User: The target is a bacterial carbon monoxide dehydrogenase, possibly just one domain of it.

Target sequence: MKLEQTCTITASRPEVWEFLMNMENVAACLQGVRKFEAIDEDNYEGILRIKVGPVSISFQGTVVVETRDREQWLGVVRAEAKDRKIGGGVTANLNMSLAEKSPEETEMNIVLDTHLLGKIGEFGQPLIRKKTDDLLQNFAAEVSKQLSPE

Starting minibinder: GPFLSAREFYAFLLAFARREPGKPSKALEKAASKMARLAEKSGNYDLVYFYFYLLVKTFADEDFDEEEQEEAVEEIVEELEEVLEEEEEEEE

Backbone model:
Amino acid sequence: MKLEQTCTITASRPEVWEFLMNMENVAACLQGVRKFEAIDEDNYEGILRIKVGPVSISFQGTVVVETRDREQWLGVVRAEAKDRKIGGGVTANLNMSLAEKSPEETEMNIVLDTHLLGKIGEFGQPLIRKKTDDLLQNFAAEVSKQLSPE
Amino acid sequence: GPFLSAREFYAFLLAFARREPGKPSKALEKAASKMARLAEKSGNYDLVYFYFYLLVKTFADEDFDEEEQEEAVEEIVEELEEVLEEEEEEEE
Repeated sequence: MKLEQTCTITASRPEVWEFLMNMENVAACLQGVRKFEAIDEDNYEGILRIKVGPVSISFQGTVVVETRDREQWLGVVRAEAKDRKIGGGVTANLNMSLAEKSPEETEMNIVLDTHLLGKIGEFGQPLIRKKTDDLLQNFAAEVSKQLSPE
Repeated sequence: GPFLSAREFYAFLLAFARREPGKPSKALEKAASKMARLAEKSGNYDLVYFYFYLLVKTFADEDFDEEEQEEAVEEIVEELEEVLEEEEEEEE
């Protein structure tokens, strides 16, 4: 399952880059992330809760920052998570890139490729696709909001 | 999928619910009936099964009273209907 989001952020490209290279900032912009903790600079663990009405799916897992390429303005992140109650899992590859539109306008492009396993992969793909789309849209909006200074 | 009618799928959903600790609530039995009809209408038995599976697992693990279960069923069915409509719009 592959999803793509593009948005414009009212901030310089270096400012957006510095914000996004801090995974705690990224986690704070993701709705449903809980207990996000660094193992080291490139390795993190945490919980992502996906809400379906009053019911939730909680994915517990790890995030690895594989690439921080300041020359190409490219970040690459991989994640793996499982939900014990439902018997499913997810692996994800996220590519983020930044392009300068103007000195104070940055275009952020996110490509997310996910692989769903177990019952979630067999039966739940349309639900997860919908929730992932919502998550990406909210993330892009929250990053823009955080970087729009007062 | 493996089912030909709402009646067959309803029986399947109830059998699954009875395997969990505790007995299926009245709310869960109503959910199975409504969801079985949605599965027959849409042809998407897999997705409907997953939503019902979520309800069963949640009600087994959490203390929902009868009213809370009824509300949960209404909300999850509403979300299921939205996803089913989107899936049908993408089909030829």

All structures and effects discussed here are computed predictions, not measurements.

The first trial changes the binder's L to G at position 47 and E to K at position 79. True or false: this strengthens predicted binding.

Advisor: False; predicted binding gets much weaker. In the starting design, L47 in helix 3 rests against the target's P126, while E79 in helix 4 touches the target's V52 and forms a salt bridge with its K131. The variant has no reliable pose. Glycine removes a hydrophobic side chain and can loosen a helix, and lysine puts a positive charge near K131, so either could be responsible.

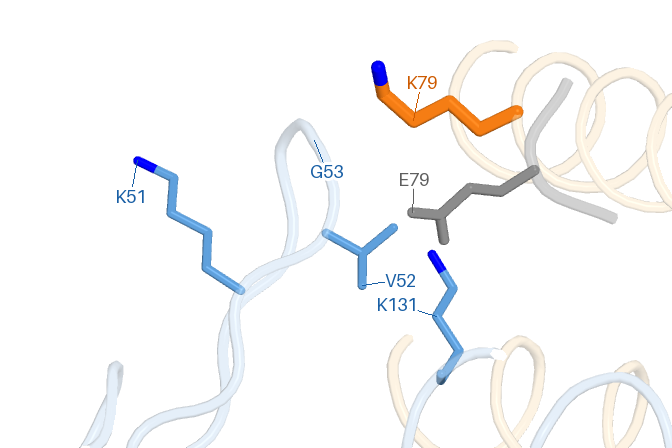
E to K at position 79 beside the target's V52 and K131, with the old side chain gray, the new one orange and target residues blue. These views use one predicted model apiece and draw its polar contacts as dashes; some don't hold up in repeat predictions, and the text doesn't count them.

User: I need a binder at least as good as the incumbent, still the starting design. Does E to L at position 79, alone, clear that bar?

Advisor: No, it is predicted to fall short. The complex cannot be modelled with confidence. Leucine could in principle lie against the target's V52, but it cannot pair with K131, which suggests that the charge matters here.

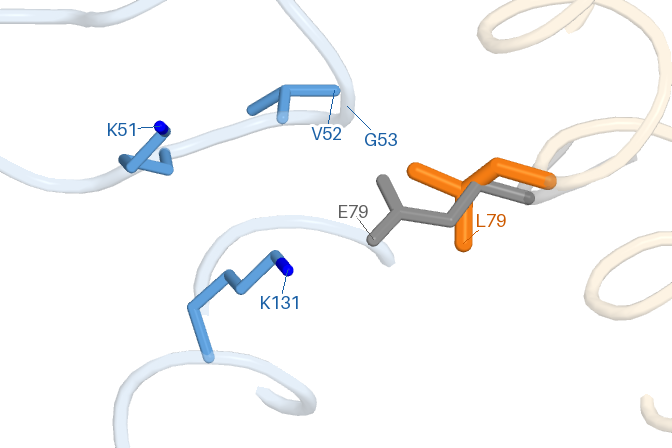
E to L at position 79, with the target's K51, V52, G53 and K131.

User: What is the expected affinity change for L to F at position 54?

Advisor: None to speak of is predicted, so the incumbent stays. L54, in helix 3, nestles against the target's V52, I57 and I86. Phenylalanine keeps V52 and I57 but trades I86 for V55, and the binder's Y51 loses touch with V52. This hydrophobic patch seems to accommodate the ring without rewarding it.

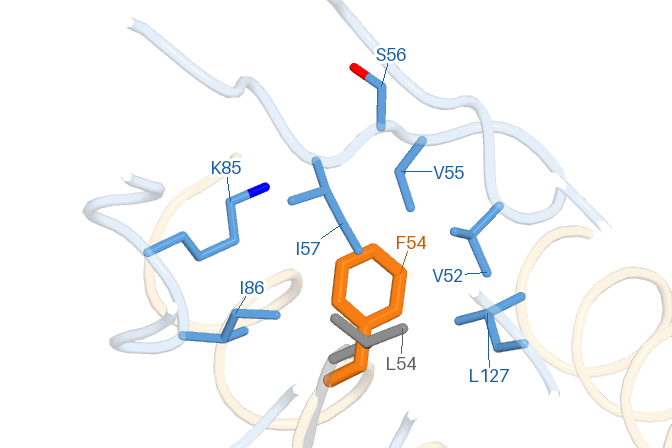
L to F at position 54, among the target's V52, V55, I57 and I86.

User: Is F to N at position 50, together with E to I at position 90, harmful or helpful?

Advisor: Very harmful, the prediction says. F50, in helix 3, sits among the target's I86, K119, I120, F123, G124 and L127, whereas E90, in helix 4, only grazes R129. No dependable pose emerges for the variant. Putting a small polar amide in that largely hydrophobic pocket is the likelier cause, though the substitutions are not tested separately.

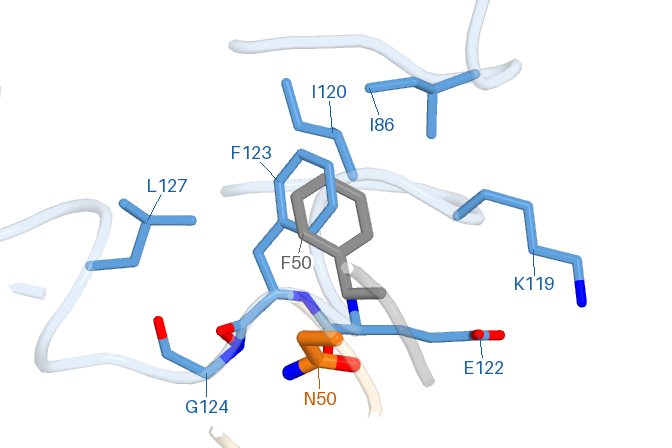
F to N at position 50, surrounded by the target's I86, K119, I120, F123 and L127.

User: True or false: Y to F at position 49 strengthens predicted binding.

Advisor: False; predicted binding is essentially unchanged, and Y49 stays. Either ring leans from helix 3 onto the target's F123, so the tyrosine hydroxyl appears to add little.

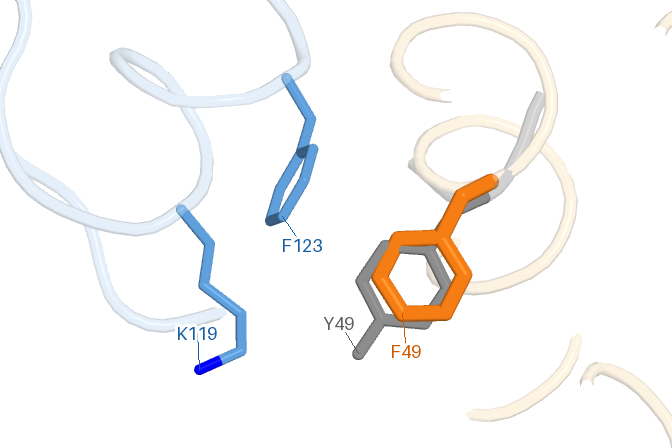
Y to F at position 49, near the target's K119 and F123.

User: Does L to E at position 55, with I to L at position 76, at least match the incumbent?

Advisor: No, its predicted binding is weaker. Position 55, in helix 3, makes no lasting contact with the target either way, and position 76, in helix 4, touches the target's V52 as either isoleucine or leucine. The contacts don't explain the loss. A new charge at 55 might unsettle the binder's own packing, but that is conjecture.

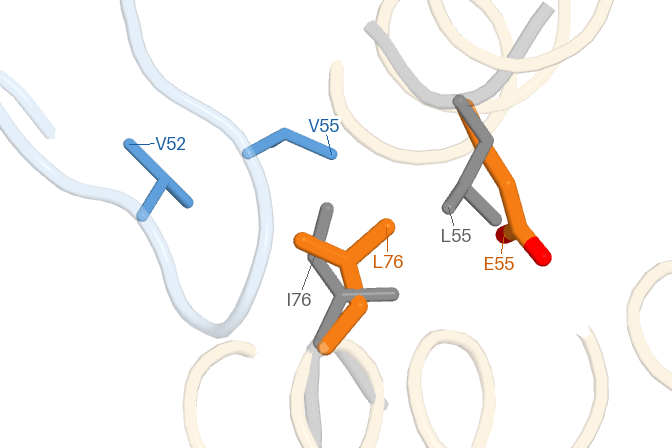
I to L at position 76 and L to E at position 55, with the target's V52 and V55.

User: How is affinity expected to change with D to E at position 61 and E to W at position 79?

Advisor: A large decrease is predicted. In the incumbent, D61 in helix 3 pairs with the target's K85, and E79 with its K131. The variant's placement is too uncertain to read contacts from. Position 61 keeps its charge while 79 becomes bulky and neutral, so tryptophan is the stronger suspect, although the longer side chain at 61 could contribute.

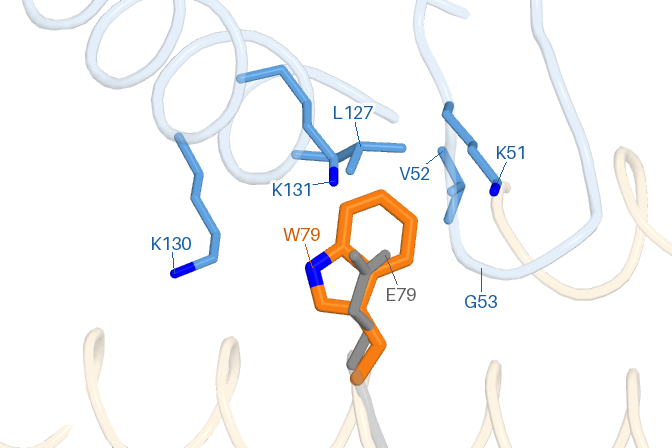
E to W at position 79, with the variant laid onto the earlier design's pose near the target's V52, L127 and K131.

User: Is E to D at position 79 harmful or helpful?

Advisor: Helpful, according to the prediction, and this variant becomes the incumbent. Aspartate keeps the contact with the target's V52 and the salt bridge with K131, and adds a hydrogen bond to the backbone of G53. The shorter side chain seems to hold its carboxylate where it can reach both partners. Elsewhere, the binder's E86 now packs against the target's K130, while the binder's Y53 loses its hydrogen bond to the backbone of the target's I86.

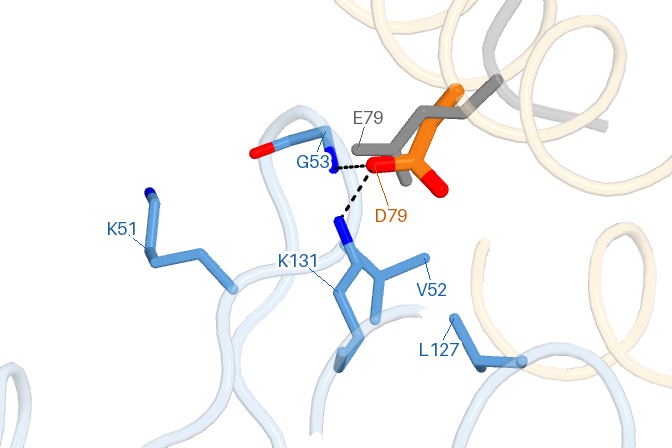
E to D at position 79, beside the target's V52, G53 and K131.

User: True or false: L to A at position 47, with D back to E at position 79, improves predicted binding.

Advisor: False; predicted binding drops sharply. Alanine still touches the target's P126, but offers less surface than leucine. Glutamate keeps V52 and K131 but gives up the G53 hydrogen bond. The binder's F50 also loses the target's K119, and Y51 and L54 lose V52. New contacts, from the binder's K57 to K85 and I76 to V55, apparently don't compensate. The reversal at 79 undoes a known gain, and the smaller residue at 47 may add to the damage.

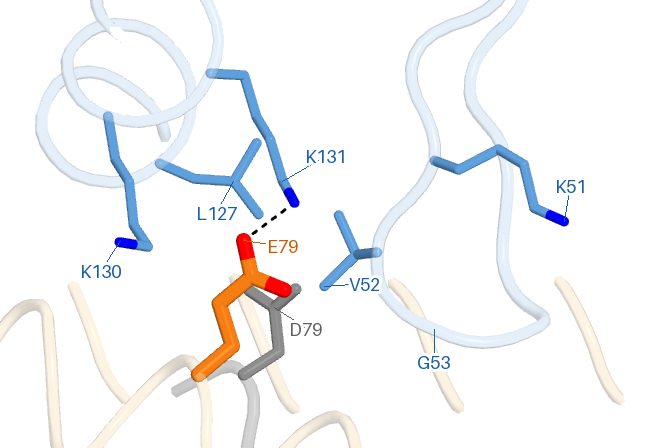
D to E at position 79, with the target's V52, G53, K130 and K131.

User: Does A to N at position 11 clear the bar set by the incumbent?

Advisor: Yes, it roughly matches it in the prediction, though it doesn't replace it. Neither residue at this helix 1 position holds a contact with the target, which probably explains the indifference.

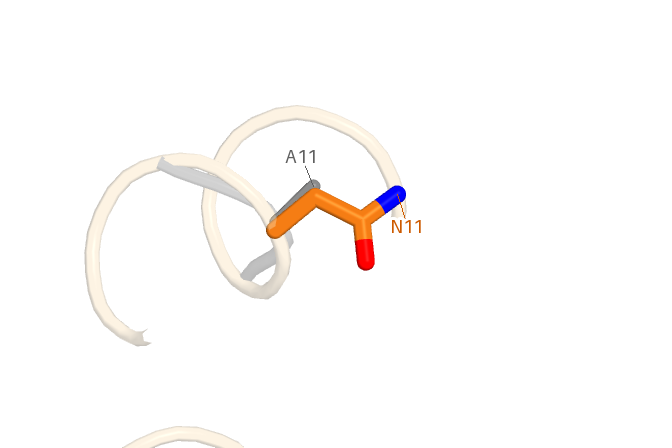
A to N at position 11, with no target residue close enough to be drawn.

User: What affinity change is expected from D to K at position 79 plus V to Y at position 83?

Advisor: A steep predicted decrease. D79 engages the target's V52, G53 and K131, and V83, a turn further along helix 4, fits against its P126, L127 and K130. The variant yields no trustworthy pose. Lysine may repel K131 and tyrosine may crowd the target's helix, but their effects can't be separated.

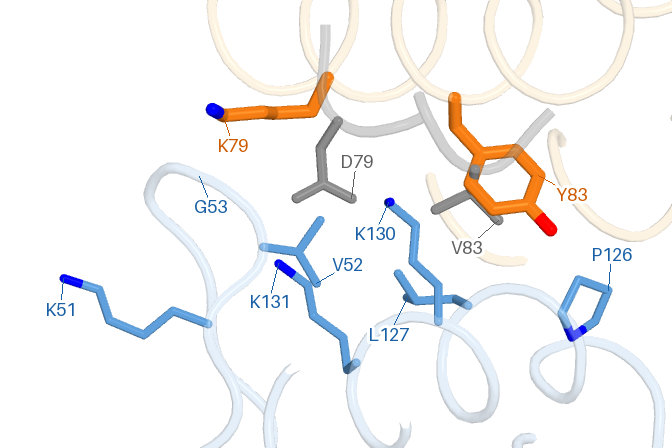
V to Y at position 83 and D to K at position 79, near the target's V52, P126, L127, K130 and K131.

User: Does E to N at position 75 harm or help?

Advisor: It harms predicted binding. E75, in helix 4, lies against the target's G53, while the shorter asparagine only brushes G53 and P54. The binder's I76 gains a contact with V55, but L54 loses V52, and D79 loses its hydrogen bond to G53. Glutamate may therefore help seat this loop of the target against the binder.

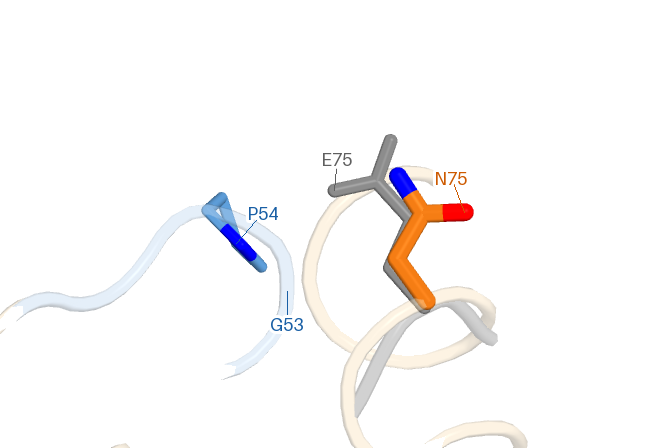
E to N at position 75, next to the target's G53 and P54.

User: True or false: L to Y at position 54, with D to A at position 79, strengthens predicted binding.

Advisor: False; binding is predicted to be far weaker. No confident pose is found. Alanine can make neither aspartate's salt bridge with the target's K131 nor its side-chain hydrogen bond to G53. At 54, beside the target's V52, I57 and I86, phenylalanine is tolerated, so any penalty from tyrosine would more likely come from its hydroxyl than its ring. This trial cannot apportion the loss.

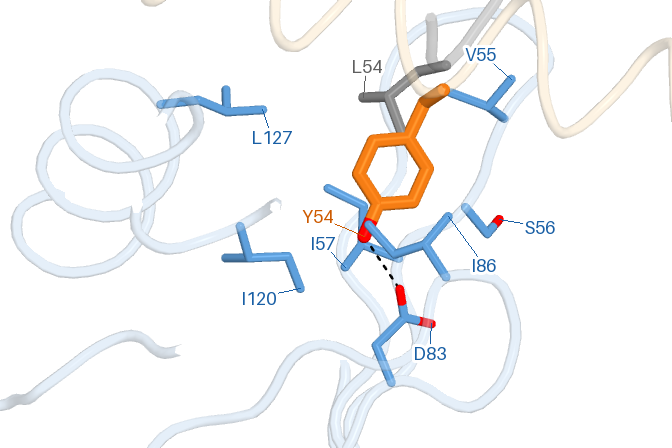
L to Y at position 54, near the target's V55, I57, I86 and L127.

User: Is E to H at position 86, with E to K at position 90, at least as good as the incumbent?

Advisor: Yes, it is predicted to surpass it by a wide margin, and it becomes the incumbent. In helix 4, E86 packs against the target's K130 and forms a salt bridge with it. Histidine gives up that bridge, but lies against both R129 and K130 and hydrogen-bonds to D133. E90 only skims R129, and K90 has no stable contact. Histidine's new contacts are a plausible explanation, but the pair also makes this acidic helix less negative, and neither substitution is tested alone.

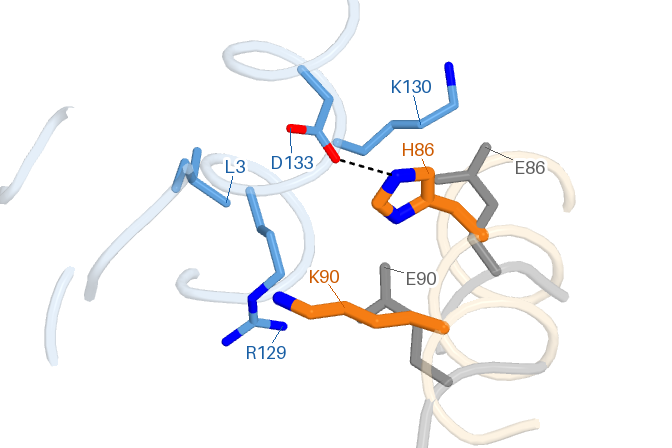
E to H at position 86 and E to K at position 90, with the target's R129, K130 and D133.

User: What is the expected affinity change for D to R at position 46 with D to E at position 79?

Advisor: A decrease is predicted, so the incumbent stands. Position 46, in helix 3, touches the target's F123 as either residue. Glutamate at 79 retains V52 and K131 but loses its packing and hydrogen bond with G53, and the binder's H86 slips off R129. This fits the earlier preference for aspartate, leaving arginine's own effect unknown.

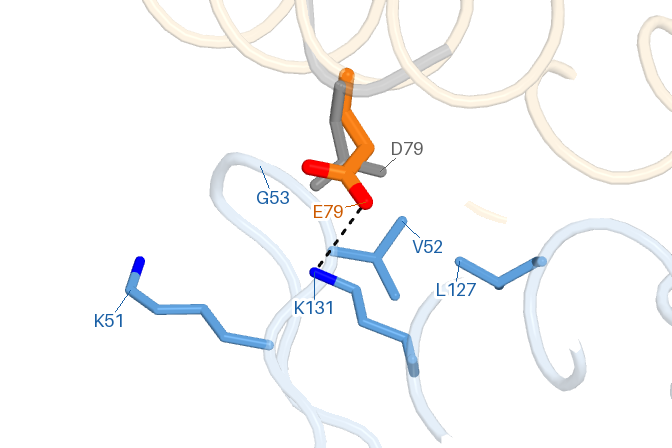
D to E at position 79, alongside the target's V52, G53, L127 and K131.

User: Which design is best overall?

Advisor: The one carrying E to D at position 79, E to H at position 86 and E to K at position 90. It is predicted to bind far better than the starting design, with a confidently modelled interface.

Final sequence: GPFLSAREFYAFLLAFARREPGKPSKALEKAASKMARLAEKSGNYDLVYFYFYLLVKTFADEDFDEEEQEEAVEEIVEDLEEVLEHEEEKEE

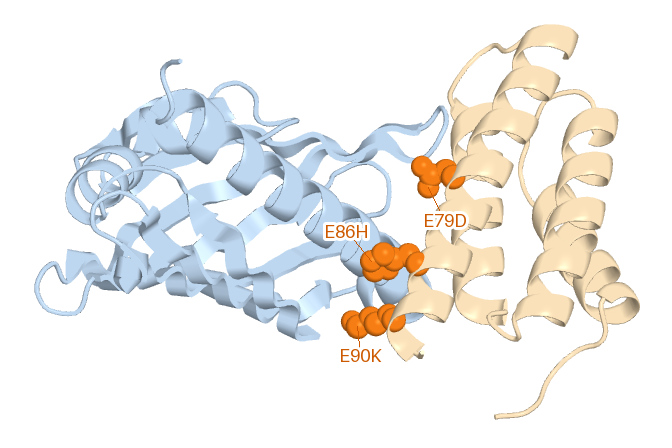
The whole final complex, with the target pale blue, the binder pale orange and the side chains that differ from the start as orange spheres.

User: What does this target want from a binder?

Advisor: The predictions favor a hydrophobic face on helix 3. F50 fills the pocket around the target's I120, F123 and L127, and L47 covers P126. Smaller replacements at these binder positions fare badly, though always alongside another substitution. Position 49 accepts Y or F against the target's F123, and position 54 accepts L or F against its V52 and I57.

On helix 4, they favor a short acid at 79 that reaches both the target's K131 and its G53 backbone, supported by E75. H86, facing the target's R129, K130 and D133, is favored together with K90. The best design also retains V83 against the target's helix and E87 paired with R129.

The clearest thing to avoid is losing the acid at 79, since every variant with a neutral or basic residue there has weaker predicted binding. Asparagine at 75 is also disfavored. Tyrosine at 54 or 83, and E55 combined with L76, deserve caution, although their individual effects remain unresolved.